# Shaping a minibinder against a recombinase family protein

Let's begin with a tryptophan. It is the only one in our target sequence, from a recombinase family protein, and it sits in a loop at a site it shares with arginines, histidines and a leucine-bearing helix.

Here is the target: MTSALELPRLLASRVRAPGRRNAELRALREAFRRTVVEDITGPVVAALYVLVRPGQDPAPRLAGARAAAGRAGYTVAEVLVEDAWTEDPALRPRLAYALTLMQQRGIHGLVAVSRTDISCHDGLYEAELRRLRGAGGFLYLAHDEVHS

And here is our starting binder, 93 residues long: SEEEFAELAEFLFREIMRMIREGRGEVTVLLTPRQLRLLRENIGDMYEIFKELLKEVFDPDTAVKLGMQEEEDQVPVYVSVNGAVHRLVIRER

Folding the sequences together gives this model.
Amino acid sequence: MTSALELPRLLASRVRAPGRRNAELRALREAFRRTVVEDITGPVVAALYVLVRPGQDPAPRLAGARAAAGRAGYTVAEVLVEDAWTEDPALRPRLAYALTLMQQRGIHGLVAVSRTDISCHDGLYEAELRRLRGAGGFLYLAHDEVHS
Amino acid sequence: SEEEFAELAEFLFREIMRMIREGRGEVTVLLTPRQLRLLRENIGDMYEIFKELLKEVFDPDTAVKLGMQEEEDQVPVYVSVNGAVHRLVIRER
């Protein structure tokens, strides 16, 4: 177990200026969303996507995502509950299915509750934002990365 | 500030390790509104700090998994140690 004397030293070597990365990720995500939505002349169609741990009731997260889709004016065509508890979003079957739907133009985007439905890891999160954009879609969040 | 964030990370990690050491499946921790905002705004950095610290505390042969989830009113942190799941529930004071 980590001793009290050792933890401050370990933190000092690993702490970076907080907040800057989340603002960049929010800007990237919003830029992608605006670009995708700008080209749509009819209803913007989305899937709800929430990540839950095994045994967790998905209803509260789904309600939050659905409310966010409603506020944005998006039509909900699919509801996707991911219970594959993996660090890498690329390993998740429901997210892979969502990408297929985007490539086939069945949906234009995903609505989730927060970035934690995708990844807490900044690099993996950015990679997934770019994968969604490459498939022609976007990610919208009920609670953005900056919490403004 | 960086100092304020580092102090928060230290506090939360100590609580995680206490929970694991004591074999508790769930522990609730209360943060001020300012501390909770700081956590939420920097959740990626916090995740990486916890992941790195867990790698240093546990032997490489120990299967450790970390997950964090933002909910409307709380931030659960899940740590699995060789399949035993521990849940630190972070809420507003």

That tryptophan is Trp85, and the binder's Tyr78 rests against it. We compare each candidate with the template, meaning the best design so far, and every substitution is in the binder. All the structures and effects we discuss come from computation, not measurement.

## 1. Glu71Tyr

Our first substitution is Glu71Tyr, and in the prediction it roughly matches the template. The glutamate, in a binder loop, only grazes the target's Gln56 and Arg61. Tyrosine hydrogen-bonds to the former and leans on the latter, yet those contacts bring no clear benefit. We keep the starting design.

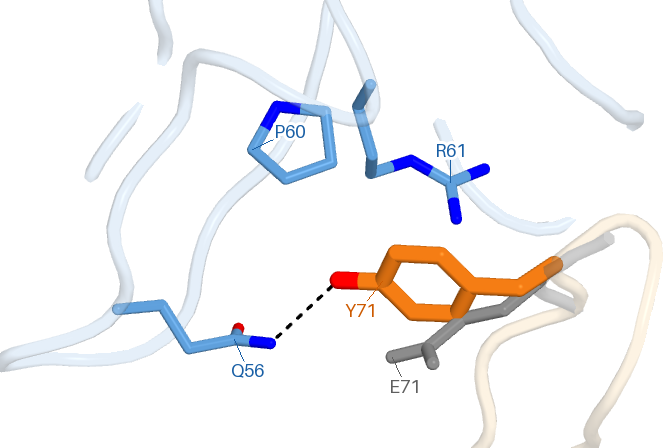
Glu71Tyr beside target Gln56, Pro60 and Arg61, with the old side chain gray, the new one orange and target residues blue. Throughout, dashed lines are the polar contacts of just the one model drawn; the description keeps to bonds found in a majority of the models.

## 2. Glu70Pro

Glu70Pro greatly weakens predicted binding. This loop glutamate hydrogen-bonds through its backbone to the target's Arg61 and Thr116, lies against Ser114 and Thr116, and also hydrogen-bonds to His147. With proline, the binder cannot be placed reliably. Proline lacks an amide hydrogen and restricts the backbone, so it plausibly disrupts this arrangement.

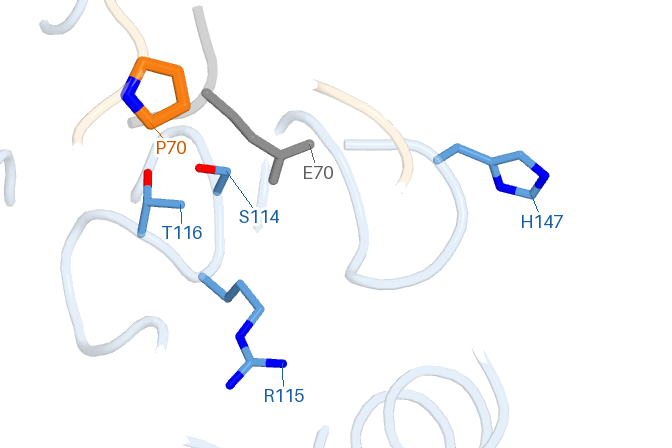
Glu70Pro with target Ser114, Arg115, Thr116 and His147.

## 3. Glu70Tyr

Following Glu70Tyr, the binder is expected to hold the target less tightly than the template does. Tyrosine preserves the backbone bonds and the packing, and even reaches target Ser148, but the hydrogen bond to target His147 disappears. Binder Arg40 also leaves that histidine. We can infer that a carboxylate suits this spot better than a bulky ring.

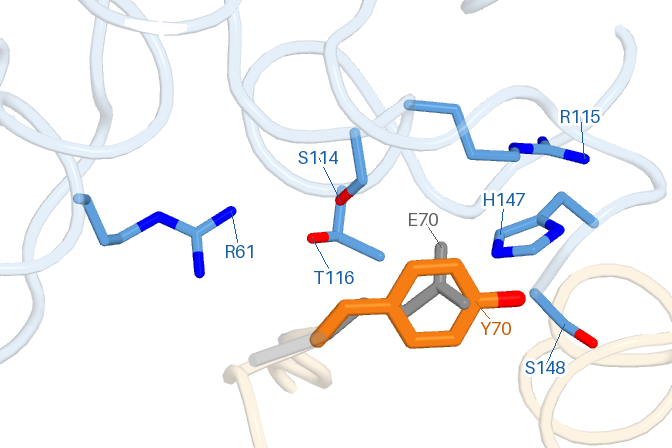
Glu70Tyr among target Arg61, Ser114, Thr116, His147 and Ser148.

## 4. Ala6Trp

Next comes Ala6Trp, whose computed standing is about level with the template. In the first helix, alanine hardly reaches target Leu11 and Val15, whereas tryptophan settles against Leu11. Meanwhile, binder Glu52 loses its salt bridge to target Arg14, so gains and losses may cancel. The template stays.

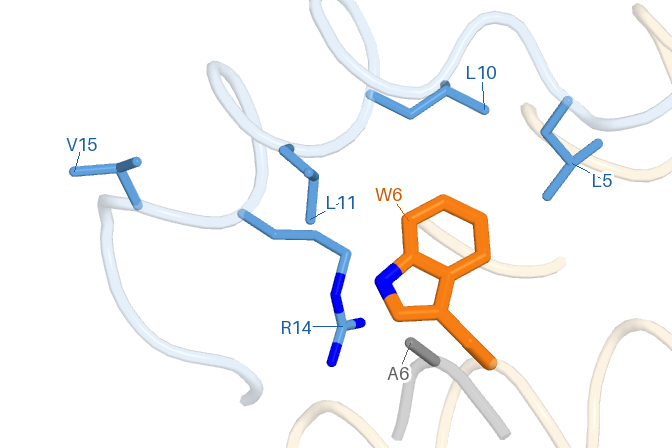
Ala6Trp near target Leu11, Arg14 and Val15.

## 5. Met68Val

Met68Val has essentially no effect on modelled binding. On the second strand, methionine skims the target's Thr116 and Cys120, and valine fits more closely against both. Valine generally suits strands, but neither that tendency nor the closer fit earns it a place in the template.

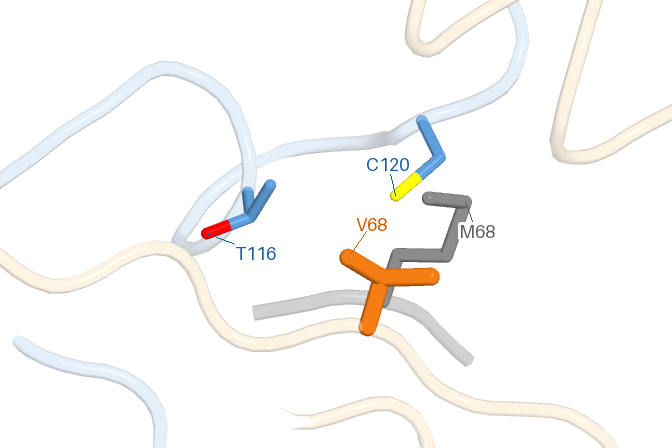
Met68Val beside target Thr116 and Cys120.

## 6. Val57Ala

With Val57Ala, the binder is predicted to bind more tightly. This second-helix valine only brushes target Met1 and Thr2, and alanine makes no lasting target contact. Elsewhere, binder Phe5 and Ala6 gain packing on target Leu11, and Phe5 on Val15, while binder Glu52 loses target Arg14. Perhaps the smaller side chain lets the helices settle differently. This candidate becomes our template.

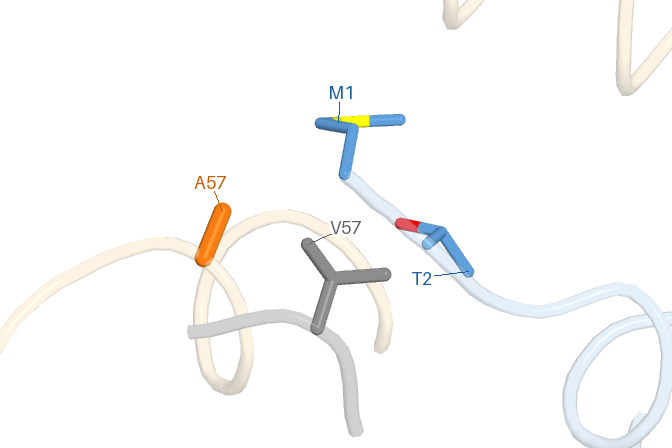
Val57Ala with target Met1 and Thr2.

## 7. Gln69Leu

Now take Gln69Leu, which underperforms the template in the prediction. From the second strand, glutamine hydrogen-bonds to the target's Gln56 and the backbone of its Leu51. Leucine keeps the packing on target Arg61 and adds Trp85 and Thr116, but its side chain cannot hydrogen-bond. Extra hydrophobic contact apparently does not replace the amide.

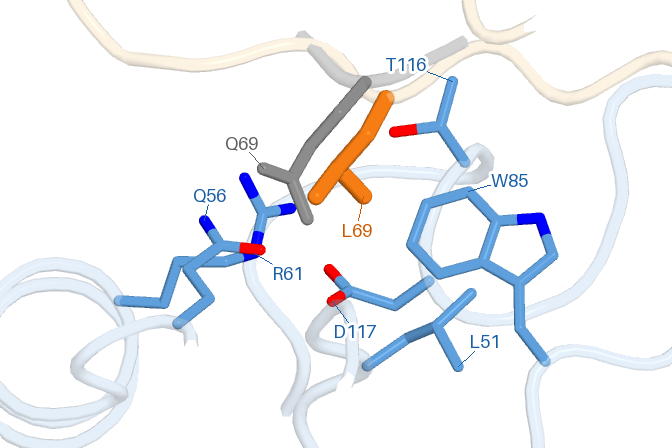
Gln69Leu among target Leu51, Gln56, Arg61, Trp85 and Thr116.

## 8. Phe13Asp

Phe13Asp sharply weakens computed binding. In the template, this first-helix phenylalanine scarcely meets target Thr2, and with aspartate we get no trustworthy arrangement of the complex. So faint a contact cannot explain the loss. The ring may support the binder's own hydrophobic core, where a charge would be costly.

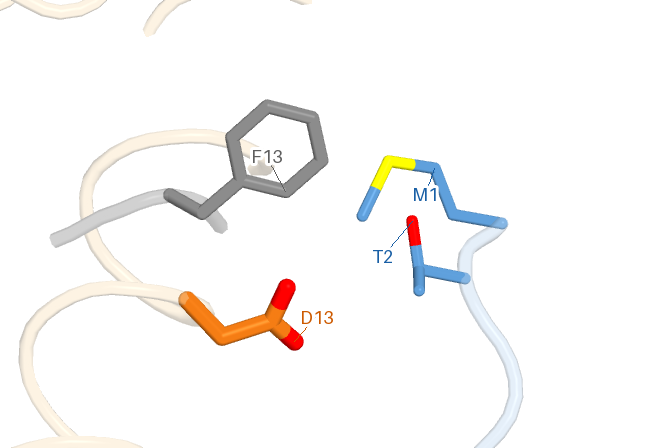
Phe13Asp, laid onto the earlier design's pose, with target Met1 and Thr2.

## 9. Gly44Met

After Gly44Met, we expect a much looser hold on the target. Glycine, in the second helix, makes glancing contact with target Arg115, Cys120 and Asp122. Methionine presses on Cys120, while binder Phe5 loses target Val15. A likely reading is that the helix needs to approach closely here, and a long side chain gets in the way.

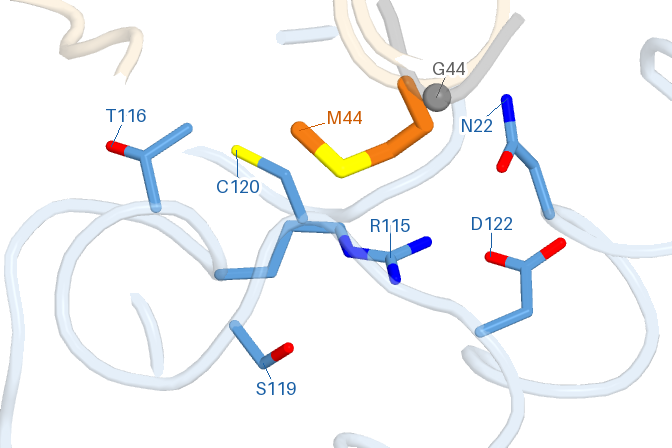
Gly44Met near target Arg115, Cys120 and Asp122.

## 10. Tyr78Arg

The substitution here is Tyr78Arg, and its predicted standing is far below the template. Tyrosine, on the third strand, lies against the target's Arg53 and Trp85. Arginine gives up that packing and brings a positive charge close to Arg53. Lost contact and repulsion probably both contribute.

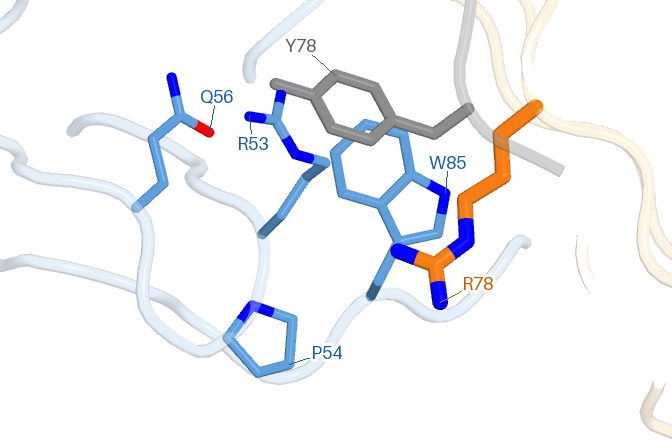
Tyr78Arg with target Arg53, Pro54, Gln56 and Trp85.

## 11. Glu71Gln

Glu71Gln weakens modelled binding. Both side chains only graze target Gln56 and Arg61. Losing the charge is an incomplete explanation, since neutral tyrosine is tolerated here in the starting design. Farther away, binder Phe5 and Ala6 come off target Leu11, but the local contacts leave this result unexplained.

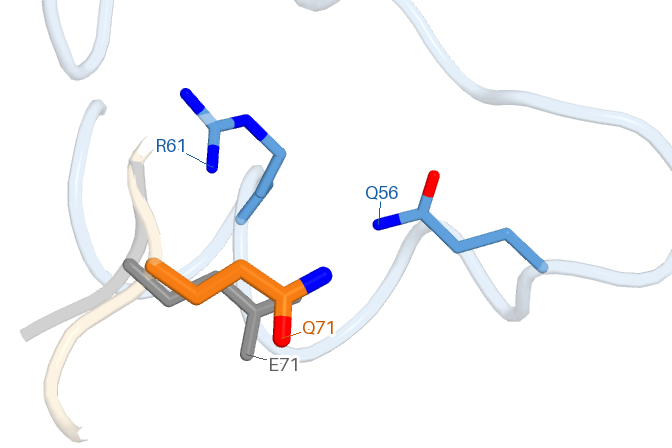
Glu71Gln beside target Gln56 and Arg61.

## 12. Gln69Glu

Following Gln69Glu, the binder is predicted to bind less tightly. Glutamate forms salt bridges with target Arg53 and Arg61 and keeps the bond to Gln56, but loses the one to the Leu51 backbone. Remember that leucine loses it too. Glutamine can donate a hydrogen bond to a backbone carbonyl, and that seems to matter more than pairing charges.

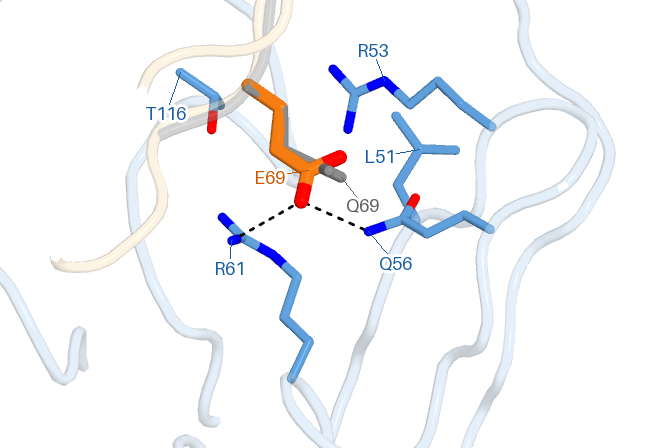
Gln69Glu among target Leu51, Arg53, Gln56 and Arg61.

## 13. Tyr78Leu

We turn to Tyr78Leu, which is computed to underperform the template. Leucine still touches target Arg53 but no longer lies against Trp85. The penalty is smaller than with arginine, which suggests that hydrophobic bulk does part of the job and a broad aromatic face does more.

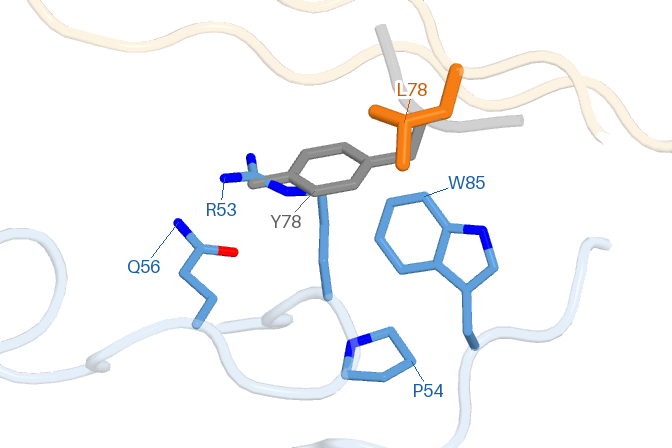
Tyr78Leu with target Arg53, Pro54, Gln56 and Trp85.

## 14. Glu41Gln

Glu41Gln leaves predicted binding about where it is. This second-helix position keeps its backbone hydrogen bond to target Asn22, and glutamine adds a bond to the backbone of target Val146. The amide finds a partner, then, but without a clear gain, so the template keeps glutamate.

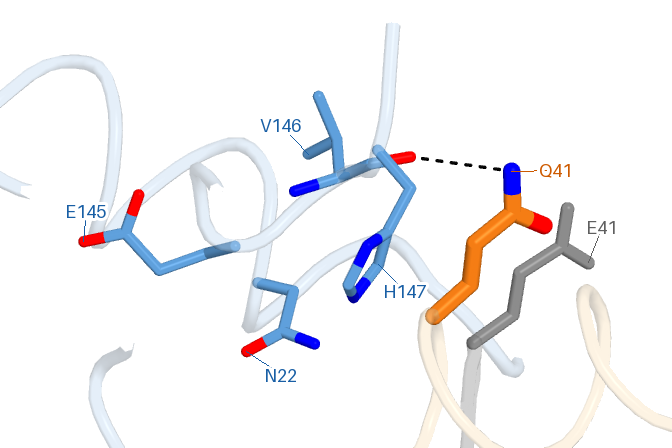
Glu41Gln near target Asn22, Glu145, Val146 and His147.

## 15. Tyr78Trp

With Tyr78Trp, we expect binding about as tight as the template's. Tryptophan retains the packing on target Arg53 and Trp85, reaches Gln56 and hydrogen-bonds to the Pro54 backbone. Set beside leucine and arginine, it suggests that the aromatic surface is what counts. Tyrosine stays.

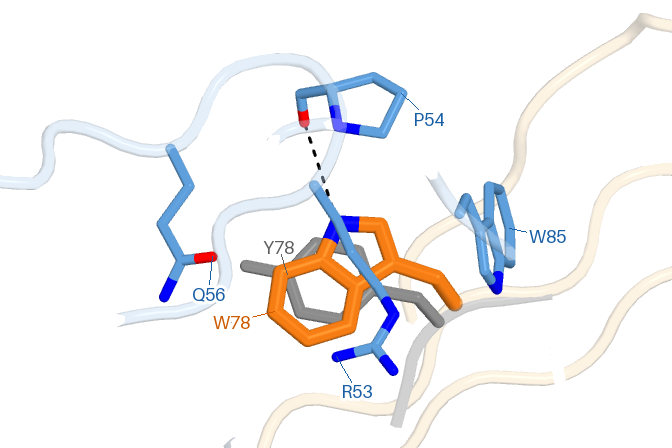
Tyr78Trp with target Arg53, Pro54, Gln56 and Trp85.

## 16. Lys51Arg

Consider Lys51Arg, which roughly matches the template in the prediction. From the second helix, either side chain lies along target Glu87 and forms a salt bridge with it. Either way of supplying the positive charge seems to serve, and we keep lysine.

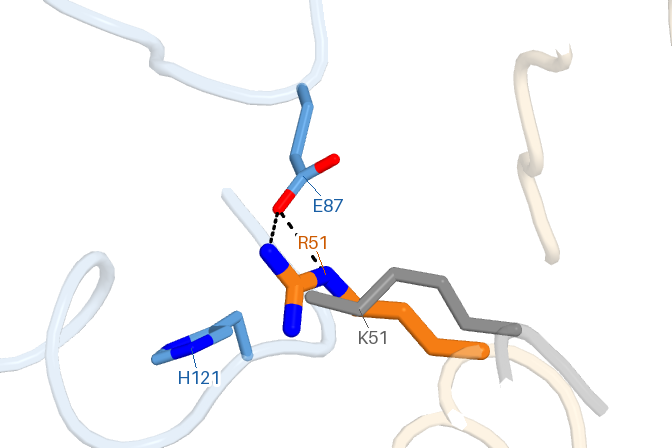
Lys51Arg beside target Glu87 and His121.

## 17. Val79Glu

Val79Glu severely weakens computed binding. This third-strand valine only brushes target Trp85, and glutamate finds no stable partner on the target. The whole binder shifts, with its Phe5 leaving target Leu11 and its Arg40 leaving target His147. Neighboring strand residues point opposite ways, so valine may face the binder's core, a poor home for a charge.

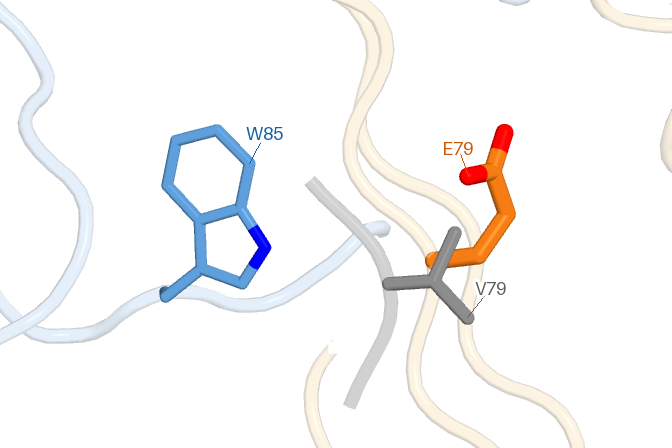
Val79Glu with target Trp85.

## 18. Glu41Asn

Following Glu41Asn, the binder is predicted to bind more tightly. Asparagine keeps the backbone bond to target Asn22, then rests on target His147 and hydrogen-bonds to its backbone. Nearby, binder Arg40 gains a backbone bond to Asn22, and binder Arg37 meets target Ser148. Because glutamine also removes the charge, without benefit, the shorter reach probably makes the difference. We carry this substitution forward.

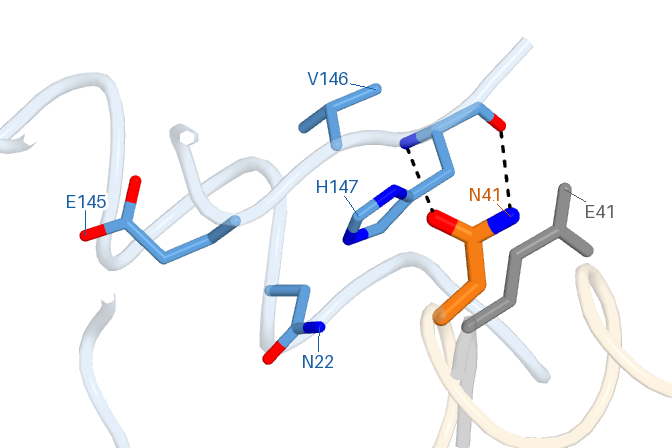
Glu41Asn near target Asn22, Glu145, Val146 and His147.

## What this target wants

Our best design is Glu41Asn/Val57Ala, predicted to be far better than the start, with a confidently modelled interface.

Here is its sequence: SEEEFAELAEFLFREIMRMIREGRGEVTVLLTPRQLRLLRNNIGDMYEIFKELLKEAFDPDTAVKLGMQEEEDQVPVYVSVNGAVHRLVIRER

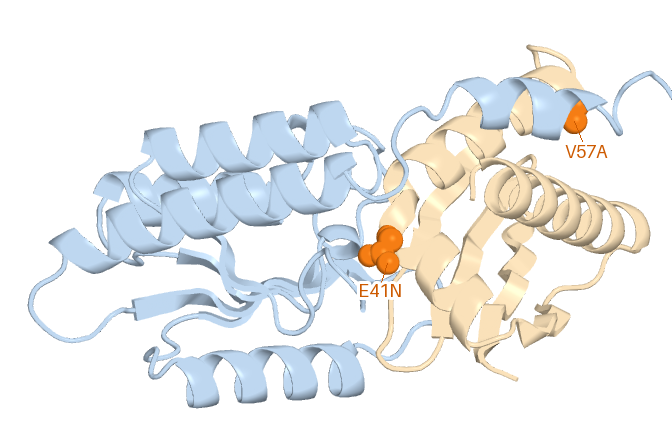
The whole final complex, with the target pale blue, the binder pale orange and the Glu41Asn/Val57Ala side chains as orange spheres.

So let's return to the tryptophan. The predictions favor an aromatic residue at binder position 78, tyrosine or tryptophan, against target Trp85 and Arg53. They favor glutamine at 69, bonding to the target's Leu51 backbone, and glutamate at 70, reaching target His147 while its backbone engages target Arg61 and Thr116. At 41 they prefer asparagine's short amide, again beside His147, and at 51 they accept lysine or arginine opposite target Glu87.

Around those contacts, the predictions favor keeping things small, with glycine at binder position 44 and alanine at 57. They warn against proline at 70, a positive charge at 78, and acidic replacements for the binder's Phe13 and Val79, which hardly meet the target but may hold the binder in shape.